The target is the Tol-pal system-associated acyl-CoA thioesterase from Burkholderiales.

Target sequence: MAIETPTPLSTLDIRVYYEDTDAGGVMYYANYLKFFERGRTEWLRRLGVNQSELAAKEHRLFVIKKVEIQYRIPARLDDLLSIHSRITRLGHASITFDQSALRGNELLCQSGIQVACVDARTYRPAALTHELRTLLEKAQN

Starting binder sequence: GEVYRFPFRLGDAEKMLREIEEAERRVDPATRPVLRNAMRFVREMAEGAGRFSPDARVIASFEEQ

Folding the sequences together gives this model.
Amino acid sequence: MAIETPTPLSTLDIRVYYEDTDAGGVMYYANYLKFFERGRTEWLRRLGVNQSELAAKEHRLFVIKKVEIQYRIPARLDDLLSIHSRITRLGHASITFDQSALRGNELLCQSGIQVACVDARTYRPAALTHELRTLLEKAQN
Amino acid sequence: GEVYRFPFRLGDAEKMLREIEEAERRVDPATRPVLRNAMRFVREMAEGAGRFSPDARVIASFEEQ
Repeated sequence: MAIETPTPLSTLDIRVYYEDTDAGGVMYYANYLKFFERGRTEWLRRLGVNQSELAAKEHRLFVIKKVEIQYRIPARLDDLLSIHSRITRLGHASITFDQSALRGNELLCQSGIQVACVDARTYRPAALTHELRTLLEKAQN
Repeated sequence: GEVYRFPFRLGDAEKMLREIEEAERRVDPATRPVLRNAMRFVREMAEGAGRFSPDARVIASFEEQ
């Protein structure tokens, strides 16, 4: 008999590399969105959700529908960022994440990101599968 | 610092960019760096910075230093 607890917060450490920065060593602003996508991928993986299998076997994948993002402090070459991810809302065909990027205790970027579930073959809106919804509901809170 | 918000639909990124360019010429010099940061972000988004719905909406905020 196993007792499952919610996964309220997930963290992922990412080093800022040359490829992430301009000639002045400042990270591209949109790179936060790429790092947040990795954070969501790892959050789902910890729940046992493999996105490539979800697409291949269940024909479901996620696209960003809405982003609210606040850039506070620039990230620079060689910074070590801690990407924090948690779910704040679960819809019928969507998941809303609260995601932040920190350097130590310093908040660099804060966001709310809504991803929509779509059919992987058509990219039209699709409901979360029953199994996926069950896992996400257990992780809520 | 003051926080400046830039709401746009991803499909309207070029329009938002033009609006920011026009605003940059009229604002206090101290505000221009914030607008340049916003323009940089909007260009990066227009160049395909992720997997987005065609009608995705963005609100980006930048803090004046």

All structures and binding outcomes here come from computation, not from experiment.

What happens when the starting binder, the first parent, has Phe52 changed to Tyr and Ala56 to Glu? Predicted affinity falls sharply. Tyr52 still rests on target Ile64, but Glu56 leans on Ile64 where alanine met Lys65. The binder's loop loses its backbone hydrogen bonds to Ile64 and its Asp55 salt bridge to Lys65, and a new bridge from binder Glu63 to target Arg72 does not compensate. Either edit could be disturbing the loop.

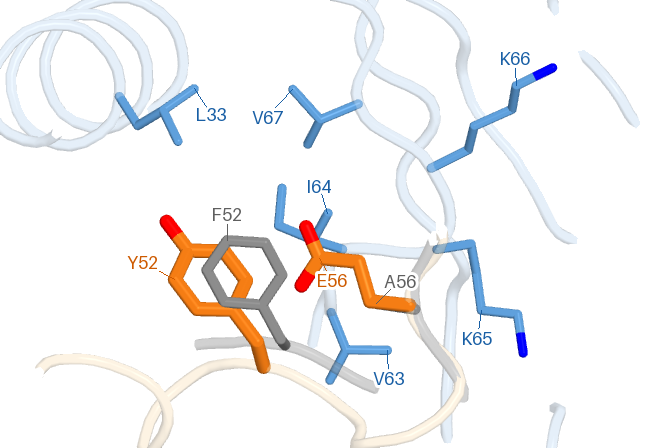
Phe52 to Tyr and Ala56 to Glu near target Ile64 and Lys65, with old side chains gray, new ones orange and target residues blue. In every panel, a dashed line is a polar contact in that particular model; the discussion ignores those that don't recur across predictions.

How does a candidate with Ala56 to Lys, Ile59 to Val and Gln65 to Arg fare? The modelled interface deteriorates badly, with no reliable placement of the binder. In the parent, these positions meet target Lys65, Glu68 and Arg72, respectively. Positive charges placed near Lys65 and Arg72 may be repelled, though no edit is tested alone.

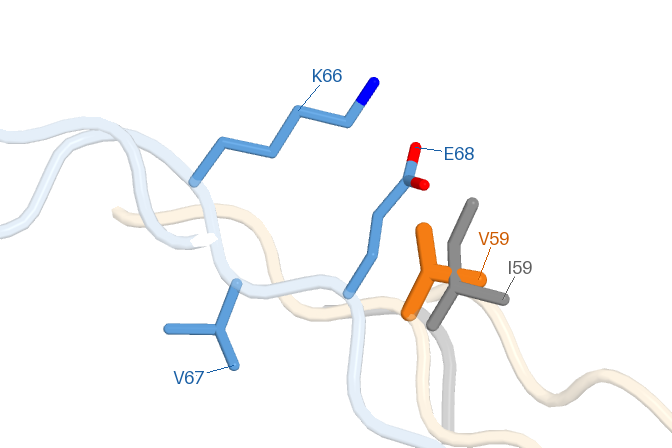
Ile59 to Val beside target Lys66, Val67 and Glu68.

What about Asn37 to Ile with Gln65 to Asn? Predicted affinity decreases. On the binder's second helix, Ile37 keeps touching target Tyr29 but cannot hydrogen-bond to it. The shorter Asn65 no longer reaches the backbone of target Arg72. Whether either loss causes the decrease is unclear.

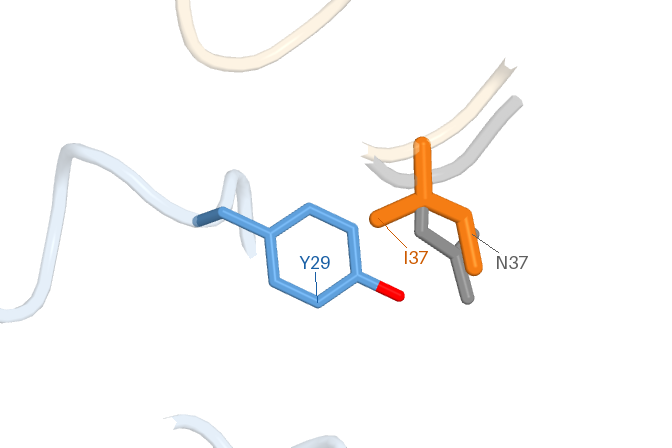
Asn37 to Ile beside target Tyr29.

Next, what do Ala49 to Ile, Arg51 to Lys and Asp55 to Leu do to the binder's loop? Predicted affinity drops steeply, and the binding position becomes uncertain. Leucine cannot reproduce Asp55's salt bridge to target Lys65, and isoleucine may crowd a spot where alanine only grazes target Ala30 and Leu33.

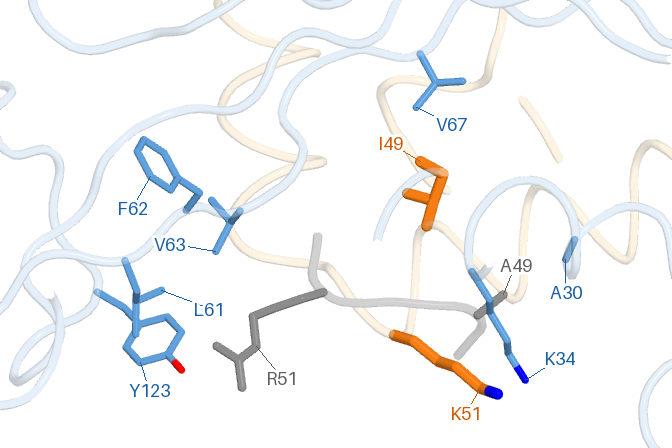
Arg51 to Lys and Ala49 to Ile, overlaid on the parent's pose near target Ala30, Lys34 and Val63.

Suppose the edits are Phe41 to Tyr, Ala49 to Ser and Val58 to Thr? The modelled interface deteriorates severely, leaving no trustworthy arrangement. Each edit introduces a hydroxyl. That may be costliest at binder position 41, whose ring lies against target Tyr29, Ala30 and Tyr71; the other two hardly meet the target.

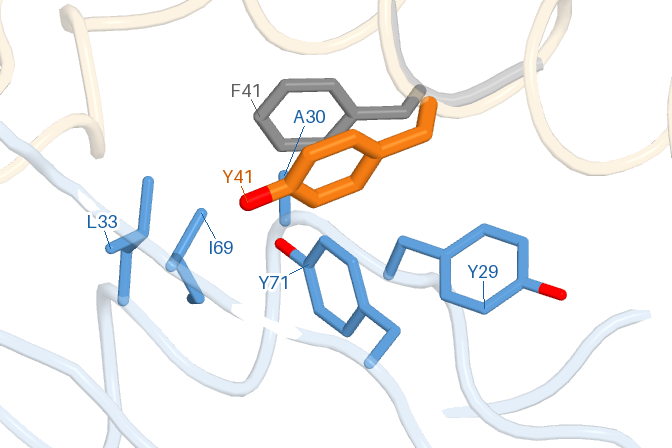
Phe41 to Tyr, overlaid on the parent's pose among target Tyr29, Ala30, Leu33 and Tyr71.

Where do Ser53 to Asp, Arg57 to Glu and Ile59 to Thr lead? Predicted affinity is essentially unchanged, and the parent stays. All three keep their backbone hydrogen bonds to the target strand, at Ile64, Lys65, Val67 and Ile69. Such pairing needs no particular side chain, which may explain the tolerance, even though binder Asp55 loses its salt bridge.

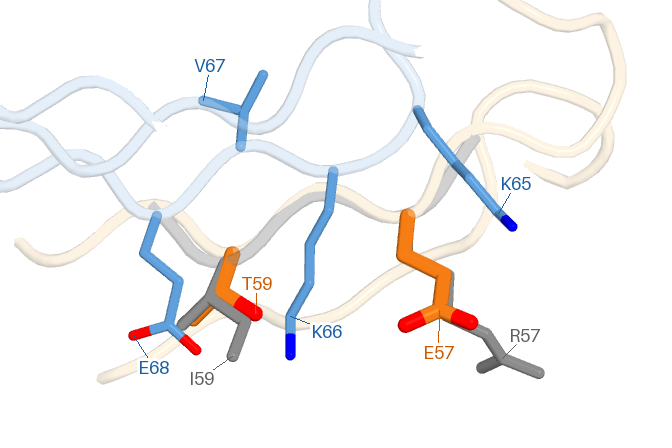
Ile59 to Thr and Arg57 to Glu along target Lys65 through Glu68.

What is the effect of Phe52 to Val and Phe62 to Leu? Predicted affinity decreases greatly. Leu62 retains contact with target Tyr29 and Tyr71, but Val52 only brushes Ile64, and binder Asn37 parts from Tyr29. Smaller side chains probably fill these hydrophobic surfaces less well than the rings do.

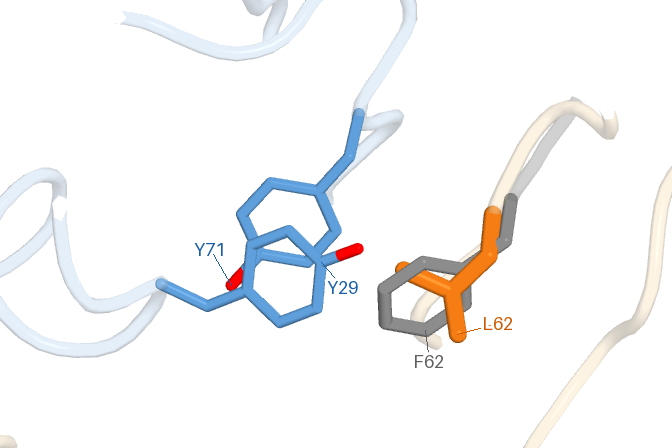
Phe62 to Leu beside target Tyr29 and Tyr71.

And with Arg51 to Gly and Ser61 to Ile? Predicted affinity rises, and this candidate becomes the parent. Gly51 keeps the backbone bond to target Ile64. Ile61 stays paired with target Ile69 and Tyr71 and now lies against Glu68 as well as Gln70. Isoleucine suits strands and can cover the carbon stems of those polar residues, while glycine may ease the loop's turn. Either could account for the gain.

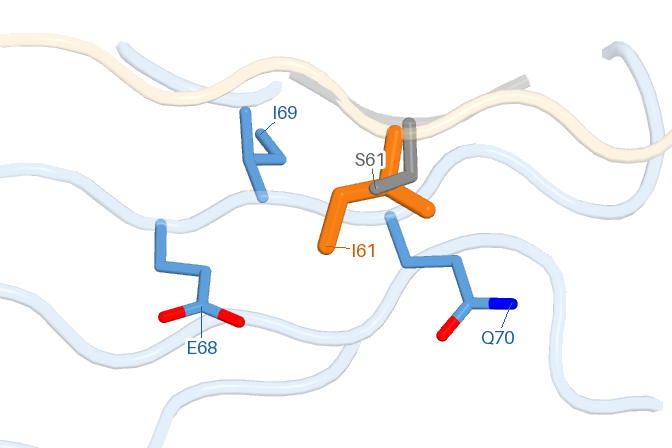
Ser61 to Ile beside target Glu68, Ile69 and Gln70.

How does this parent respond to Asn37 to Tyr, Arg57 to Ile and Ala60 to Ser? The modelled interface deteriorates drastically, and no dependable pose emerges. A large ring may not fit where binder Asn37 meets target Tyr29. The strand edits, at positions bonding through backbone or scarcely touching the target, could also contribute.

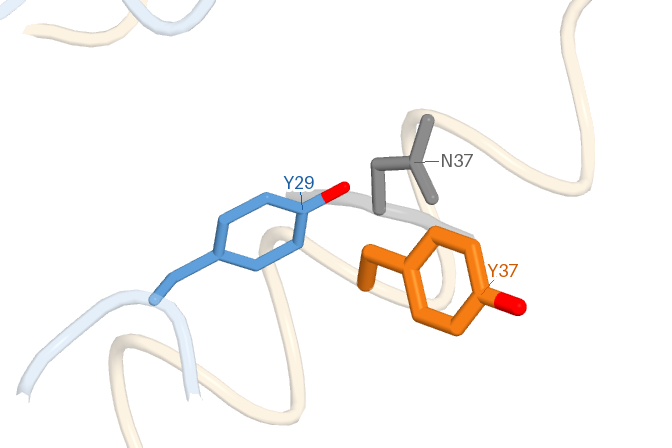
Asn37 to Tyr, overlaid on the parent's pose beside target Tyr29.

What follows from Ala56 to Glu with Ile59 to Asn? Predicted affinity plunges, and the binder cannot be placed with confidence. Alanine's snug position against target Lys65 may leave little room for glutamate. Asparagine also favors strands less than isoleucine, valine or threonine, which could weaken pairing with target Val67 and Ile69.

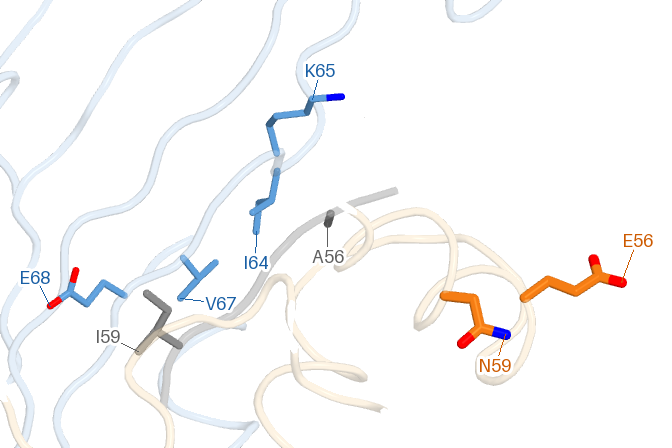
Ile59 to Asn and Ala56 to Glu, overlaid on the parent's pose along target Ile64, Lys65, Val67 and Glu68.

What comes of Met45 to Tyr and Phe52 to Lys? Predicted affinity falls a long way, with the complex left ill-defined. The original side chains cover target Leu33 and Ile64, respectively. A rigid ring at the first and a charge at the second plausibly suit this greasy patch poorly.

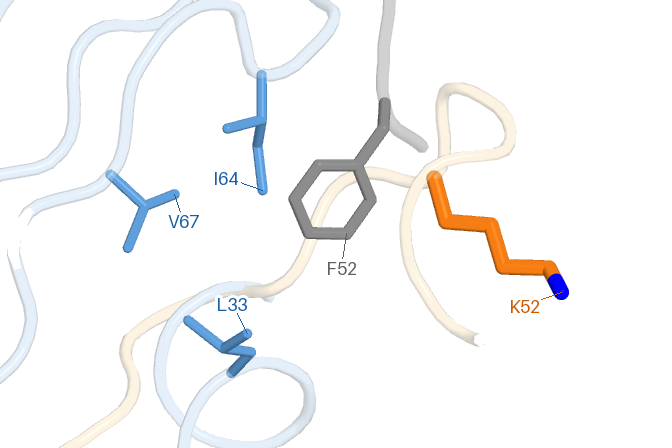
Phe52 to Lys, overlaid on the parent's pose near target Leu33, Ile64 and Val67.

How do Arg5 to Lys, Arg40 to Tyr and Phe41 to His compare with the parent? The modelled interface deteriorates. Lys5 loses the salt bridge to target Glu68, and Tyr40 trades the bridge to Asp22 for contact with Tyr28. His41 hydrogen-bonds to target Tyr71 but leaves Tyr29, Ala30 and Leu33. New contacts from binder Glu63 apparently cannot offset these losses.

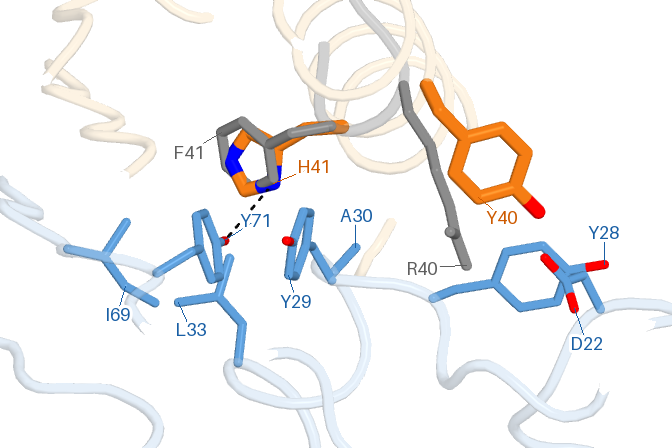
Phe41 to His and Arg40 to Tyr near target Asp22, Tyr28, Tyr29 and Tyr71.

What if the edits are Phe41 to Ile and Glu44 to Gln? Predicted affinity decreases steeply. Ile41 keeps target Tyr29 and Tyr71 but misses Ala30 and Leu33. Gln44 bonds to the backbone of Ala30 but no longer Tyr29, and binder Arg40 loses its bridge to target Asp22. Glutamate's charge probably better suits the backbone amides at the start of this target helix.

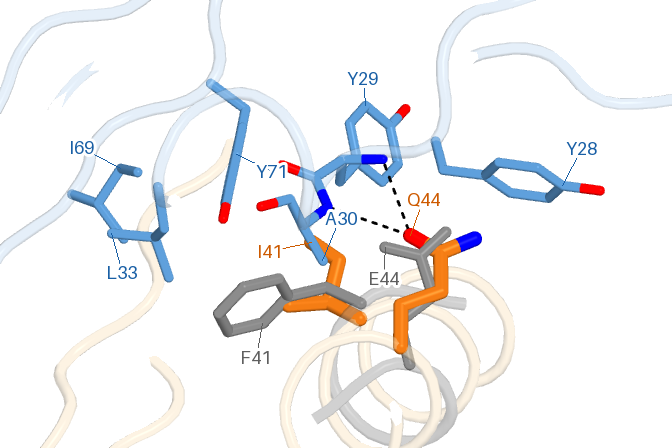
Phe41 to Ile and Glu44 to Gln near target Tyr28, Tyr29, Ala30 and Leu33.

What results from Asn37 to Ala, Met45 to Leu and Gly48 to Asp? The modelled interface improves, making this candidate the parent. Asp48 forms a salt bridge with target Lys34 where glycine had no lasting contact, and binder Phe52 now also reaches target Val67. Ala37 touches target Tyr29 without the hydrogen bond, so that bond seems dispensable, and Leu45 only skims Leu33. The new bridge is a plausible cause, but is not isolated.

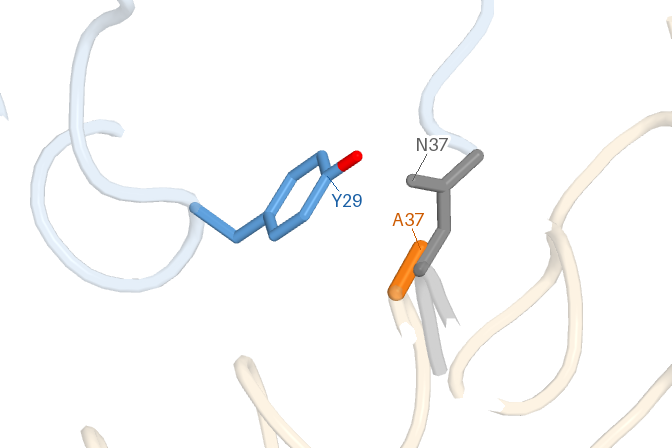
Asn37 to Ala beside target Tyr29.

What do Phe41 to Tyr, Phe52 to Glu and Ala60 to Leu bring? Predicted affinity falls heavily. Leu60 gains contact with target Tyr71, but Tyr41 gives up Ala30 and Leu33, and Glu52 leaves Val67 and hardly meets Ile64. The binder loop's backbone bonds to Ile64 vanish too. Added polarity at these hydrophobic contacts is a likely cost.

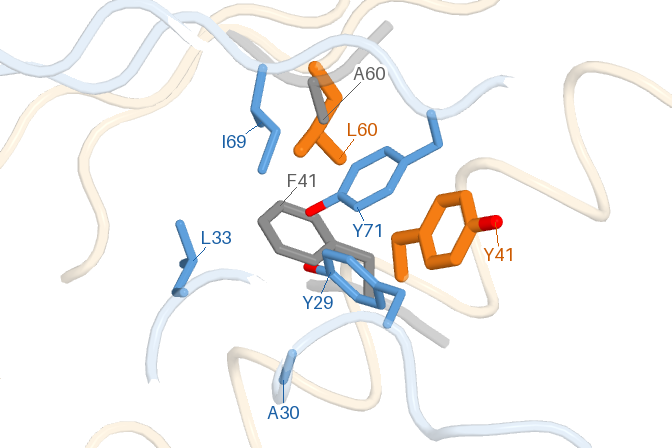
Phe41 to Tyr and Ala60 to Leu near target Ala30, Leu33, Ile69 and Tyr71.

How do Phe52 to Ile, Ser53 to Asp and Arg57 to Glu work together? Predicted affinity decreases. Ile52 holds target Ile64 but not Val67, while Glu57 stays paired and adds contact with Lys66. Asp53 takes over the Lys65 salt bridge from binder Asp55, and the loop's backbone bonds to Ile64 disappear. Both acidic edits were tolerated earlier, which points toward Ile52, although the background differs.

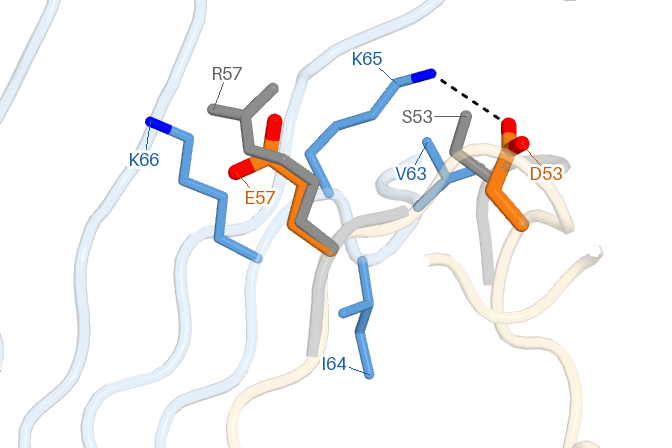
Arg57 to Glu and Ser53 to Asp along target Val63 through Lys66.

What happens with Arg5 to Glu, Ala56 to Ile and Val58 to Gln? The modelled interface deteriorates sharply, with no convincing pose. Glu5 would put a like charge where arginine pairs with target Glu68, and Ile56 may crowd the binder's loop against Lys65. Position 58 has little target contact to lose.

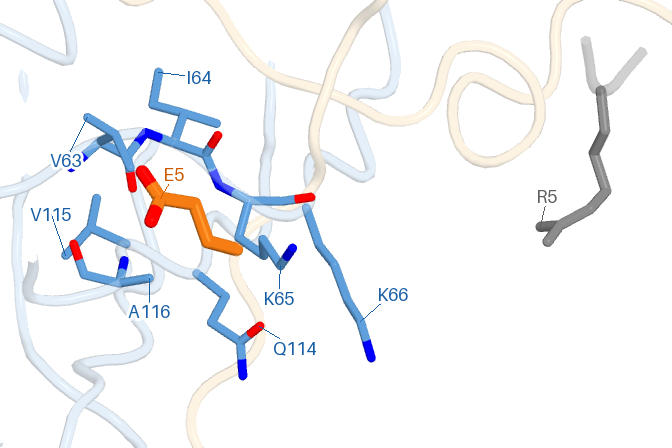
Arg5 to Glu, overlaid on the parent's pose, with target Val63 through Lys66 and Gln114 through Ala116.

What about Leu45 to Tyr with Gly51 to Tyr? Predicted affinity drops greatly. Tyr51 preserves the backbone bond to target Ile64, but Tyr45 finds no stable partner. Binder Arg40, Phe41 and Phe52 lose contact with target Tyr29, Ala30 and Val67, respectively. Despite gains at binder Glu44 and Glu63, the added bulk seems to unsettle the packing.

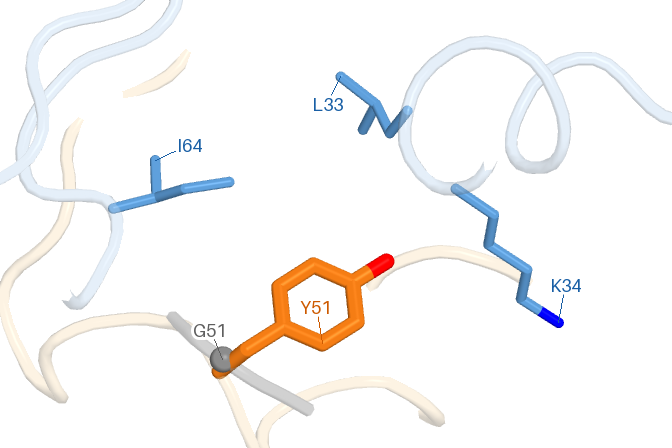
Gly51 to Tyr near target Leu33, Lys34 and Ile64.

The best design carries Asn37 to Ala, Met45 to Leu, Gly48 to Asp, Arg51 to Gly and Ser61 to Ile. Its predicted affinity is far above the starting binder's, and its interface is modelled with confidence.

Final binder sequence: GEVYRFPFRLGDAEKMLREIEEAERRVDPATRPVLRAAMRFVRELAEDAGGFSPDARVIAIFEEQ

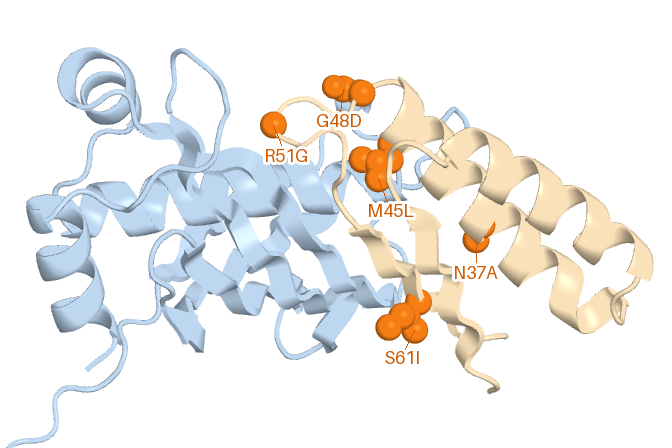
The whole final complex, with the target pale blue, the binder pale orange and side chains that differ from the start as orange spheres.

The predictions favor a binder that pairs its backbone with the target strand from Ile64 to Tyr71, through binder positions 51, 53, 57, 59 and 61. Side chains have some latitude there, with strand-friendly residues such as isoleucine favored at 59 and 61. Phenylalanine is preferred at binder 41, against target Tyr29, Ala30, Leu33 and Tyr71, and at 52, against Ile64 and Val67, with Phe62 also covering the tyrosines. Binder Glu44 meets the backbone of target Tyr29 and Ala30, with Arg40 resting on Tyr29. Complementary charges complete the interface: binder Arg5 with target Glu68, Asp48 with Lys34, and Asp55 with Lys65.

The predictions disfavor smaller or more polar replacements at binder 41 and 52, bulky residues at 37, tyrosine at 45 and enlarging Ala56. Because every candidate combines edits, these preferences remain inferences about individual positions.